# Designing a nanobody against an SsgA family regulator

Our target is an SsgA family sporulation/cell division regulator from Actinomycetes.

Target sequence: MEAEYYSAVSEDGDRIEDPSEDALFMMIGDLDGTDNTFLAVRPAGGASGWSVSVTLLDGGRFEVVRRDTARDEHEVTVSASPNDIARELTIWLAARDTGAR

Starting nanobody, numbered sequentially along the chain: QVKLEESGGGLVQAGRSLRLSCAASEHTGPFDYMGWFRQAPGKERESVAVIYILERSTSYADSVKGRFTISRDNAKKTLYLQMNSLKPEDTAVYYCAAGPLGDDEFDSWGQGTQVTVSS

Co-folded model of the target and the binder:
């Protein structure tokens, strides 16, 4: 079954289709300073013009980049809390499923 | 803006090996893919090898399959090209390139390193 909305993929190759908040939390928690330093969330089909990345920084904080070219949005935030990031991303991602309008 | 720096080029006899390295000196976000390109005098720049970081897959030009290997050290953010069984036709300037997440195009390029293979 293909993803209906989006998929998350980490640098180490872990992939979850239509991830839950808990799945995002676990993927963010699996980031490390060596082989698995970032993950991305991208739309199913790839044509929606938005993406998210979460990158582990030195010192245990995360850089979260949210891009949506259709809305001319590009936001960079830093957070120390995978739980907060997963919650906020789930809300942000839910708002992306608006179609071509 | 990310800065890419190539090293490892030089003059080498046909049949021998070289290993090229490409270091990223700055982060502007994670890369989705990185690659090696080359340009011989009077020719267009061509793709040699690409690594797709999130898919953990690679692709190669037909002319180099079985001889060249692309790899990446994720911790060091360093891309490598191992070039074995070099031929005079591999003579070119080799460029490292990267494409950031959310883009379909390589938008960051190194300055190039000369590889010259003598017969």
């Amino acid at each position: 079954m293909e993803a209906e909305y989006y998929s998350a993929v980490s640098e180490d190759g872990d992939r979850i289709e239509d991830p839950s908040e808990d799945a995002l939390f676990m993927m963010i928690g699996d980031l490390d300073g060596t082989d698995n330093t970032f993950l991305a969330v991208r739309p199913a089909g790839g044509a929606s013009g938005w993406s998210v990345s979460v990158t582990l920084l030195d010192g245990g904080r995360f850089e979260v980049v949210r891009r949506d070219t259709a809305r001319d949005e590009h936001e960079v935030t830093v957070s120390a809390s995978p739980n907060d990031i997963a919650r906020e991303l789930t809300i942000w991602l839910a708002a992306r499923d608006t179609g071509a309008r | 803006q990310v800065k890419l720096e190539e090293s490892g080029g030089g003059l080498v006899q046909a049949g021998r090996s070289l290993r090229l390295s490409c270091a990223a000196s700055e982060h502007t976000g994670p890369f989705d893919y990185m690659g090696w390109f080359r340009q011989a005098p009077g020719k267009e720049r061509e793709s040699v090898a690409v690594i797709y970081i999130l898919e953990r897959s690679t692709s190669y030009a037909d002319s180099v399959k079985g001889r060249f290997t692309i790899s990446r050290d994720n911790a060091k953010k360093t891309l490598y090209l191992q070039m074995n069984s070099l031929k005079p036709e591999d003579t070119a300037v080799y460029y490292c390139a990267a494409g950031p997440l959310g883009d379909d195009e390589f938008d960051s390029w190194g300055q190039g390193t000369q590889v010259t293979v003598s017969s």

Every structure here is modelled, and whether a change strengthens, weakens or preserves binding is computed rather than measured.

## Trial 1: Leucine 101 to isoleucine

We begin in the binder's CDR3 loop, changing leucine 101 to isoleucine. The leucine rests against the target's Ala40 and Ser53, and its backbone hydrogen-bonds to target Arg67.

With this substitution, the binder is predicted to outbind the starting design. Isoleucine keeps the hydrogen bond and Ala40, and trades Ser53 for Phe38 and Arg42. Its earlier branch point probably suits this strand surface. Elsewhere, binder Arg56 gains a hydrogen bond to the backbone of target Glu11, while binder Asn74 stops leaning on target Asp35. This variant becomes the reference, the design we build on and compare against.

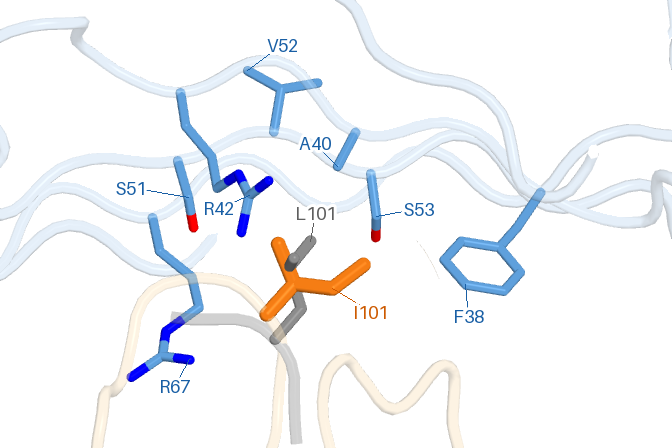
Leucine 101 (gray) to isoleucine (orange), with target residues in blue, including Phe38, Ala40, Arg42 and Arg67. These views use one predicted model apiece and draw its polar contacts as dashes; the text counts only contacts that most of the models share.

## Trial 2: Isoleucine 53 to tyrosine

Now to CDR2, where the binder's isoleucine 53, lying against target Phe38, becomes tyrosine.

By the model's reckoning, this variant is a far weaker binder than the reference. It has no reliable placement on the target, so we cannot read its contacts. Perhaps a compact hydrocarbon fits beside Phe38 where a large ring does not. We keep isoleucine.

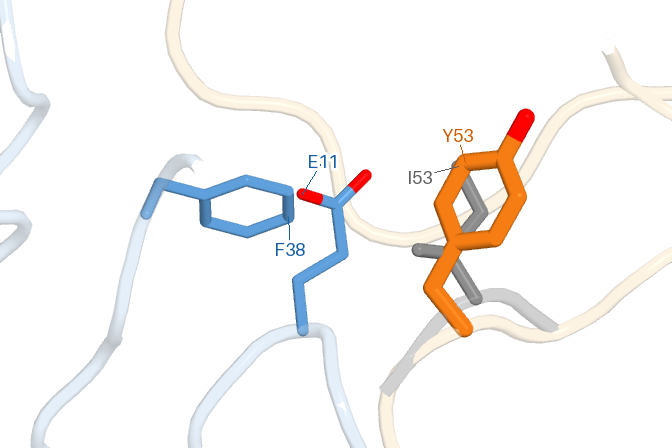
Isoleucine 53 to tyrosine, laid onto the earlier design's pose, with target Glu11 and Phe38.

## Trial 3: Isoleucine 53 to lysine

At the same position, we change isoleucine 53 to lysine, putting a positive charge in place of the hydrocarbon that meets target Phe38.

According to the prediction, this variant binds far worse than the reference, and the model cannot settle on a complex. Target Glu11 is nearby, but its opposite charge evidently offers no rescue. Both replacements suggest a need for something short and nonpolar, and isoleucine stays.

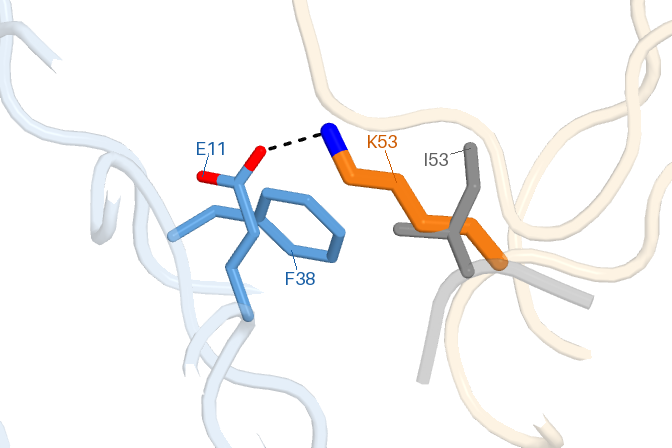
Isoleucine 53 to lysine, with target Glu11 and Phe38.

## Trial 4: Proline 30 to isoleucine

In the binder's CDR1, proline 30 sits against the target's Phe38 and Ser53. We make it isoleucine.

As long as Ile30 is included, the binder is expected to fall far short of the reference. No trustworthy arrangement emerges. Isoleucine branches right beside the backbone, and that bulk may crowd the space proline occupies. We leave it behind.

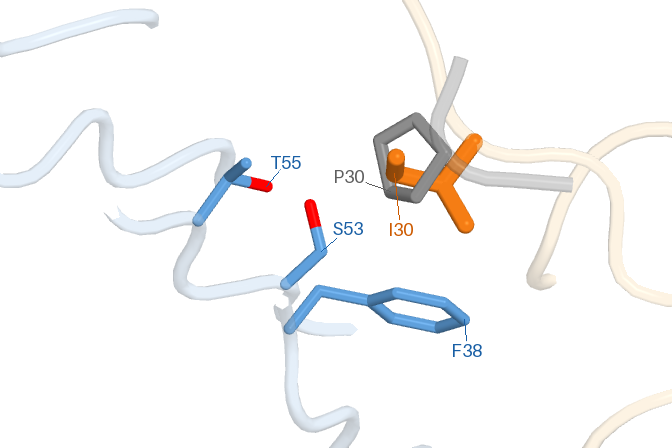
Proline 30 to isoleucine, with target Phe38, Ser53 and Thr55.

## Trial 5: Proline 30 to asparagine

Next we change proline 30 to asparagine, offering a small polar group where the ring touches target Phe38 and Ser53.

By the model's reckoning, this variant is about as good a binder as the reference. Asn30 hydrogen-bonds to Ser53, and binder Asn74 gains a hydrogen bond to the backbone of target Asp35. These bonds may offset the lost packing, so size and shape seem to matter more here than polarity. With no clear gain, proline remains.

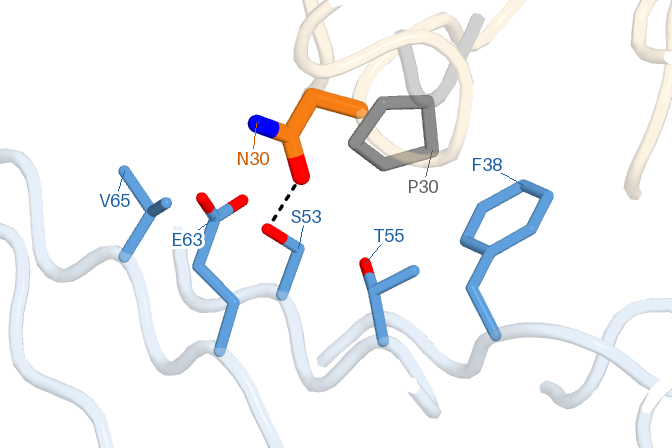
Proline 30 to asparagine, with target residues including Phe38, Ser53 and Thr55.

## Trial 6: Leucine 54 to isoleucine

Back in CDR2, the binder's leucine 54 nestles against target Val9 and Phe38. We change it to isoleucine.

According to the prediction, this variant binds far worse than the reference, and its position on the target is uncertain. The two side chains are isomers, equal in size and similarly hydrophobic, so the likely issue is where the branch falls. We keep leucine.

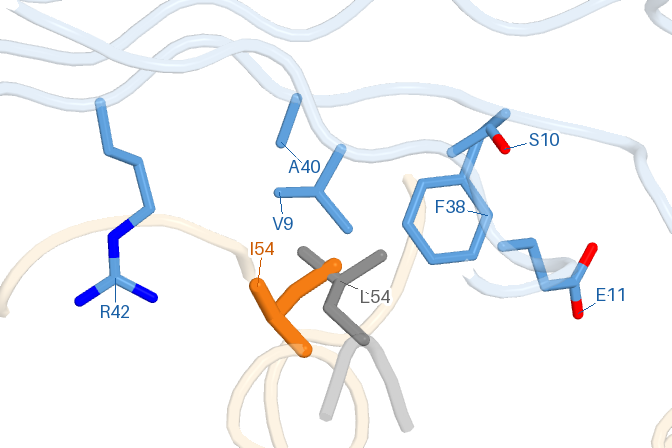
Leucine 54 to isoleucine, with target residues including Val9, Phe38 and Ala40.

## Trial 7: Leucine 54 to tyrosine

We now change leucine 54 to tyrosine, presenting an aromatic ring to the same target residues, Val9 and Phe38.

With tyrosine here, the binder is predicted to underperform the reference by a wide margin. The model finds no convincing way to dock it. A long, flat ring probably cannot reproduce the fit of leucine's forked tip, and the reference is unchanged.

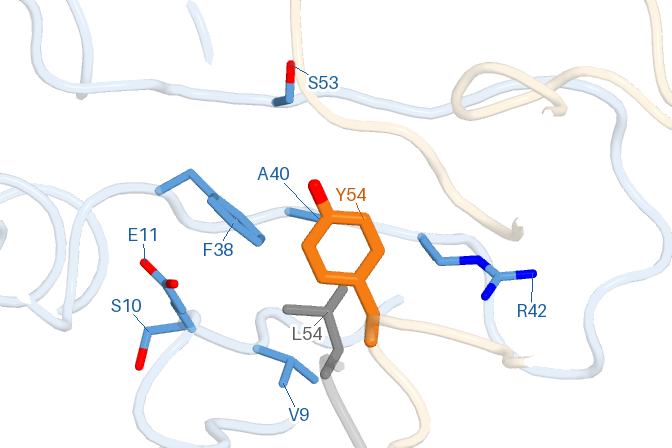
Leucine 54 to tyrosine, with target residues including Val9, Phe38 and Arg42.

## Trial 8: Glycine 102 to alanine

In CDR3, the binder's glycine 102 only grazes target Ser51. Changing it to alanine adds a methyl group.

By the model's reckoning, the alanine variant is a weaker binder than the reference. Yet it does make closer contact with Ser51, so added contact need not help. The loop may depend on backbone angles that come easily only to glycine, which we retain.

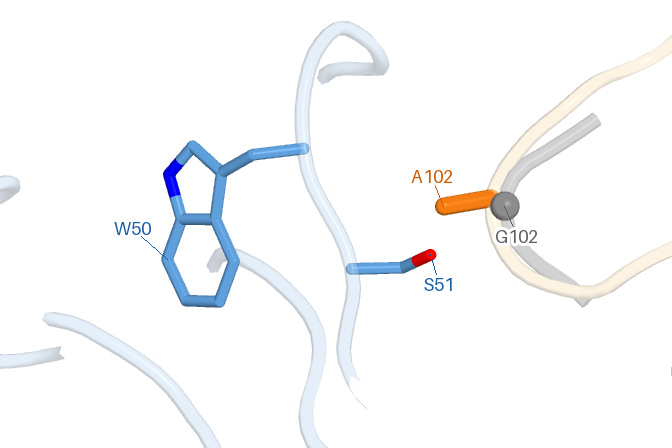
Glycine 102 to alanine, with target Trp50 and Ser51.

## Trial 9: Phenylalanine 31 to proline

The binder's phenylalanine 31, in CDR1, makes only glancing contact with target Phe38. We change it to proline.

According to the prediction, this variant binds worse than the reference, and it cannot be placed with confidence. So light a contact hardly explains the loss. Perhaps the phenyl ring supports the binder's own loop. Phenylalanine stays.

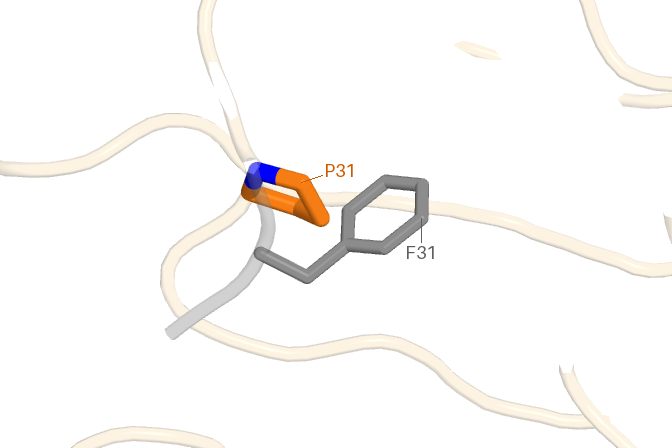
Phenylalanine 31 to proline, with no target residue close enough to be drawn.

## Trial 10: Threonine 28 to histidine

Also in CDR1, we change threonine 28 to histidine. The threonine has no consistent partner on the target.

As long as His28 is included, the binder is expected to outbind the reference. Histidine hydrogen-bonds to target Glu63 and lies against both Glu63 and Val76. Its ring appears to reach a patch that threonine cannot, combining a hydrogen-bond donor for the carboxylate with a flat face for packing. This is our new reference.

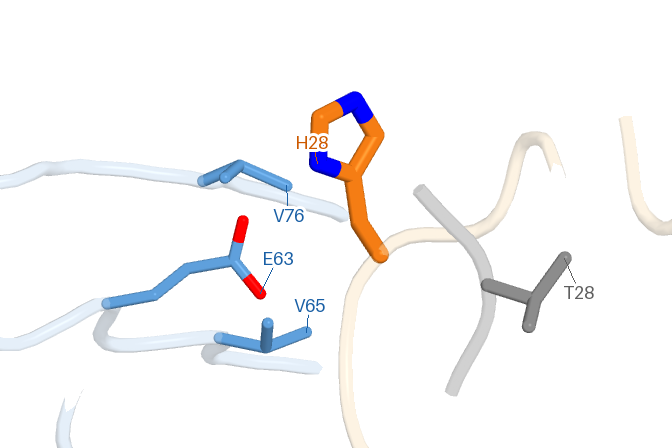
Threonine 28 to histidine, with the old binder laid onto the new pose, beside target Glu63, Val65 and Val76.

## Trial 11: Leucine 54 to methionine

We return to the binder's leucine 54, against target Val9 and Phe38, and change it to methionine, which is hydrophobic but unbranched.

By the model's reckoning, this variant is a far weaker binder than the reference. Methionine still touches both residues, so the contacts alone do not explain it. Its flexible chain may fill the space less snugly. We stay with leucine.

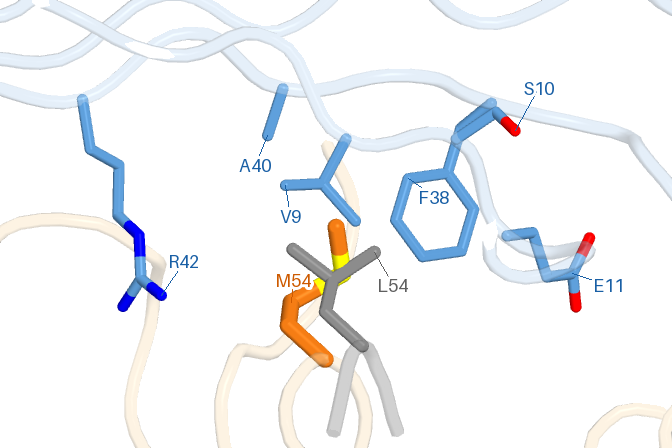
Leucine 54 to methionine, with target residues including Val9, Phe38 and Ala40.

## Trial 12: Leucine 54 to lysine

Now we change leucine 54 to lysine, bringing a charged chain to the spot beside target Val9 and Phe38.

According to the prediction, this variant binds far worse than the reference, with no dependable binding geometry. Burying a charge against nonpolar residues is generally costly. Since the hydrophobic replacements also fare badly, the site seems to want leucine's particular shape, and we keep it.

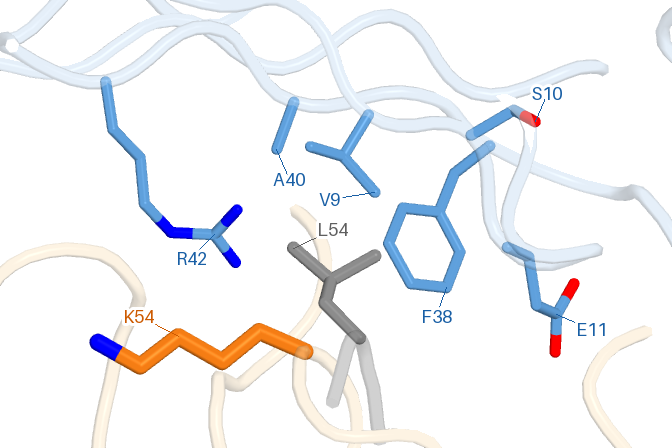
Leucine 54 to lysine, with target residues including Val9, Glu11 and Phe38.

## Trial 13: Histidine 28 to tyrosine

In CDR1, we change histidine 28 to tyrosine. The histidine hydrogen-bonds to target Glu63 and rests on Glu63 and Val76.

With tyrosine here, the binder is predicted to underperform the reference. Like the original threonine, it makes no lasting contact with the target. Tyrosine can donate a hydrogen bond too, but its hydroxyl lies farther out and probably misses the geometry Glu63 requires. Histidine remains.

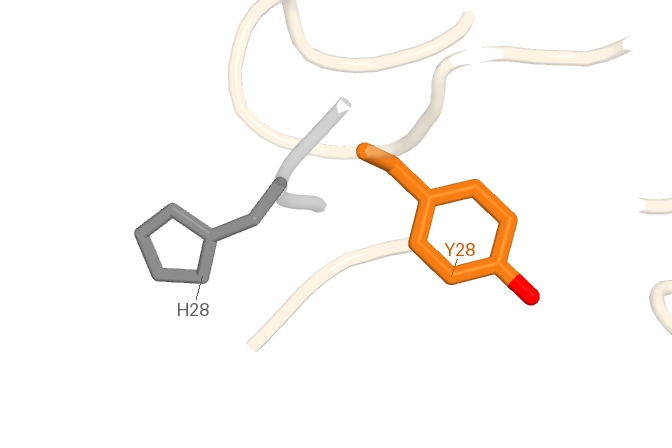
Histidine 28 to tyrosine, with the old binder laid onto the new pose and no target residue close enough to be drawn.

## Trial 14: Isoleucine 101 to phenylalanine

In CDR3, we change isoleucine 101 to phenylalanine. In the current reference, the isoleucine touches target Ala40 and Arg42, and its backbone hydrogen-bonds to target Ser51.

By the model's reckoning, this variant is a weaker binder than the reference. Phenylalanine keeps those contacts and adds Phe38. However, binder Ile53 loses target Phe38, and binder Arg56 no longer rests on target Asp12. The larger ring may gain its contact by displacing CDR2. We keep isoleucine.

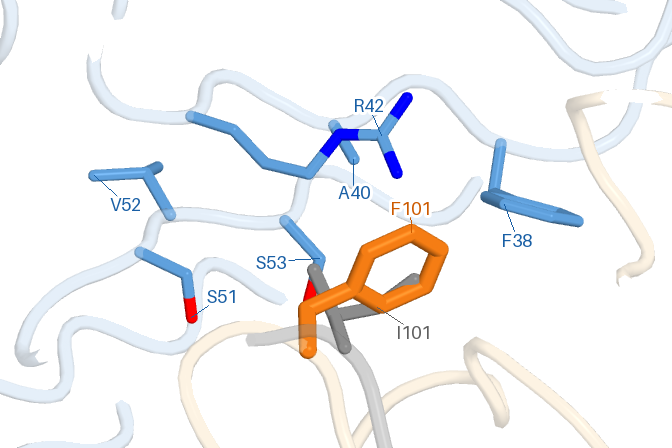
Isoleucine 101 to phenylalanine, with target residues including Phe38, Ala40, Arg42 and Ser51.

## Trial 15: Proline 100 to leucine

Next door, the binder's proline 100 just brushes target Arg67. We change it to leucine.

According to the prediction, this variant binds better than the reference. Leucine is itself just as marginal a contact. The difference appears at binder Ile101, whose backbone hydrogen bond switches from target Ser51 to Arg67 as it lets go of target Arg42. Removing proline's constraint may let CDR3 settle more favorably. We carry Leu100 into the new reference.

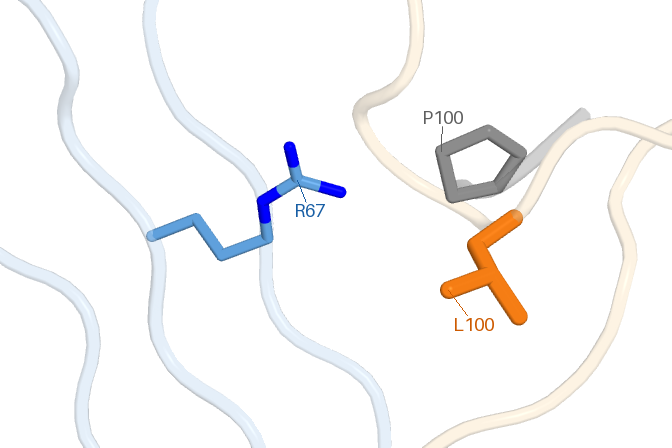
Proline 100 to leucine, with target Arg67.

## Trial 16: Glutamate 105 to glycine

Farther along CDR3, we change glutamate 105 to glycine. The glutamate has no persistent contact with the target.

As long as Gly105 is included, the binder is expected to outbind the reference. Glycine does not engage the target either, so contacts give us no explanation. It might ease the loop's conformation, or the loss of negative charge might suit this acidic target. The variant becomes the reference.

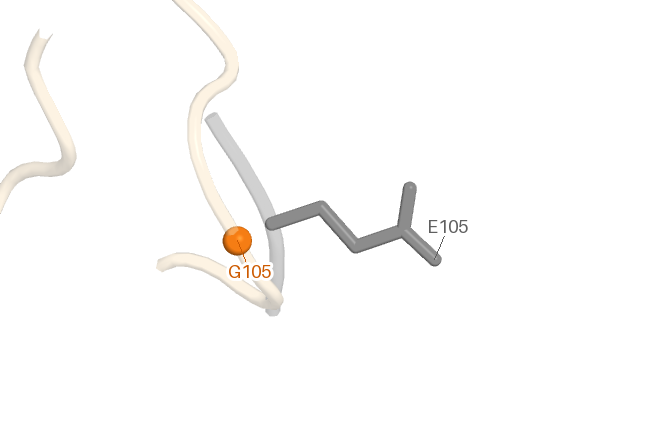
Glutamate 105 to glycine, with no target residue close enough to be drawn.

## Trial 17: Phenylalanine 31 to isoleucine

In CDR1, we change phenylalanine 31, which skims target Phe38, to isoleucine.

By the model's reckoning, this variant is a weaker binder than the reference. Isoleucine skims Phe38 too, leaving the loss unexplained by contacts. Together with the proline result, this suggests the aromatic ring helps shape the binder's loop. We keep phenylalanine.

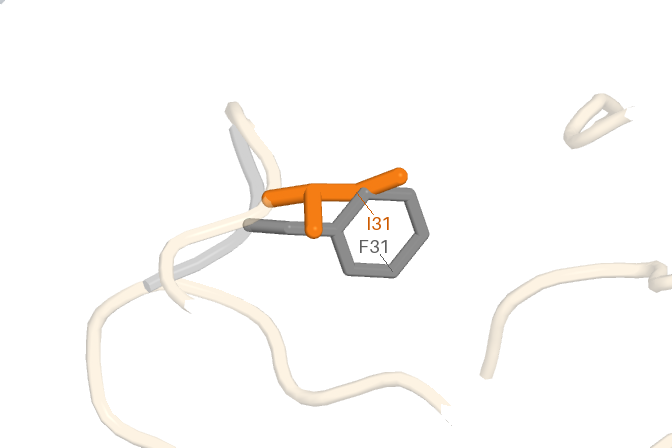
Phenylalanine 31 to isoleucine, with no target residue close enough to be drawn.

## What this target wants from a binder

The best design comes from trial 16 and carries His28, Leu100, Ile101 and Gly105. It is predicted to bind far better than the starting nanobody, with moderate confidence in the modelled interface.

Final sequence: QVKLEESGGGLVQAGRSLRLSCAASEHHGPFDYMGWFRQAPGKERESVAVIYILERSTSYADSVKGRFTISRDNAKKTLYLQMNSLKPEDTAVYYCAAGLIGDDGFDSWGQGTQVTVSS

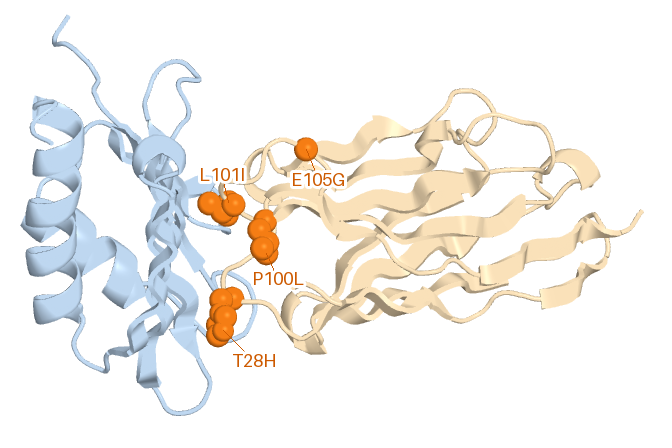
The final complex, with the target pale blue, the binder pale orange and the side chains that differ from the start as orange spheres.

The predictions favor a closely fitted nonpolar cluster around target Phe38, formed by binder Pro30, Ile53, Leu54 and Ile101. Position 54, which also meets target Val9, prefers leucine over every alternative tried. Positions 53 and 101 do best with isoleucine, and position 30 accepts proline or asparagine.

Around that cluster, they favor histidine at binder position 28, reaching target Glu63 and Val76. The final model also has salt bridges from binder Asp32 to target Arg42, binder Asp103 to target Arg67, and binder framework Arg72 to target Glu11. Binder Arg56 hydrogen-bonds to the backbone of target Glu11, and binder Asn74 to target Glu11 and Thr37. These polar positions are untested, apart from 28, so their individual importance is unknown.

Where the binder makes little or no contact, the predictions favor Phe31, Leu100, Gly102 and Gly105, possibly for the loop shapes they allow. They argue against larger rings at 28, 53, 54 and 101, lysine at 53 or 54, and isoleucine at 30. Near target Phe38, above all, they favor matching the side chain's shape over simply adding hydrophobic bulk.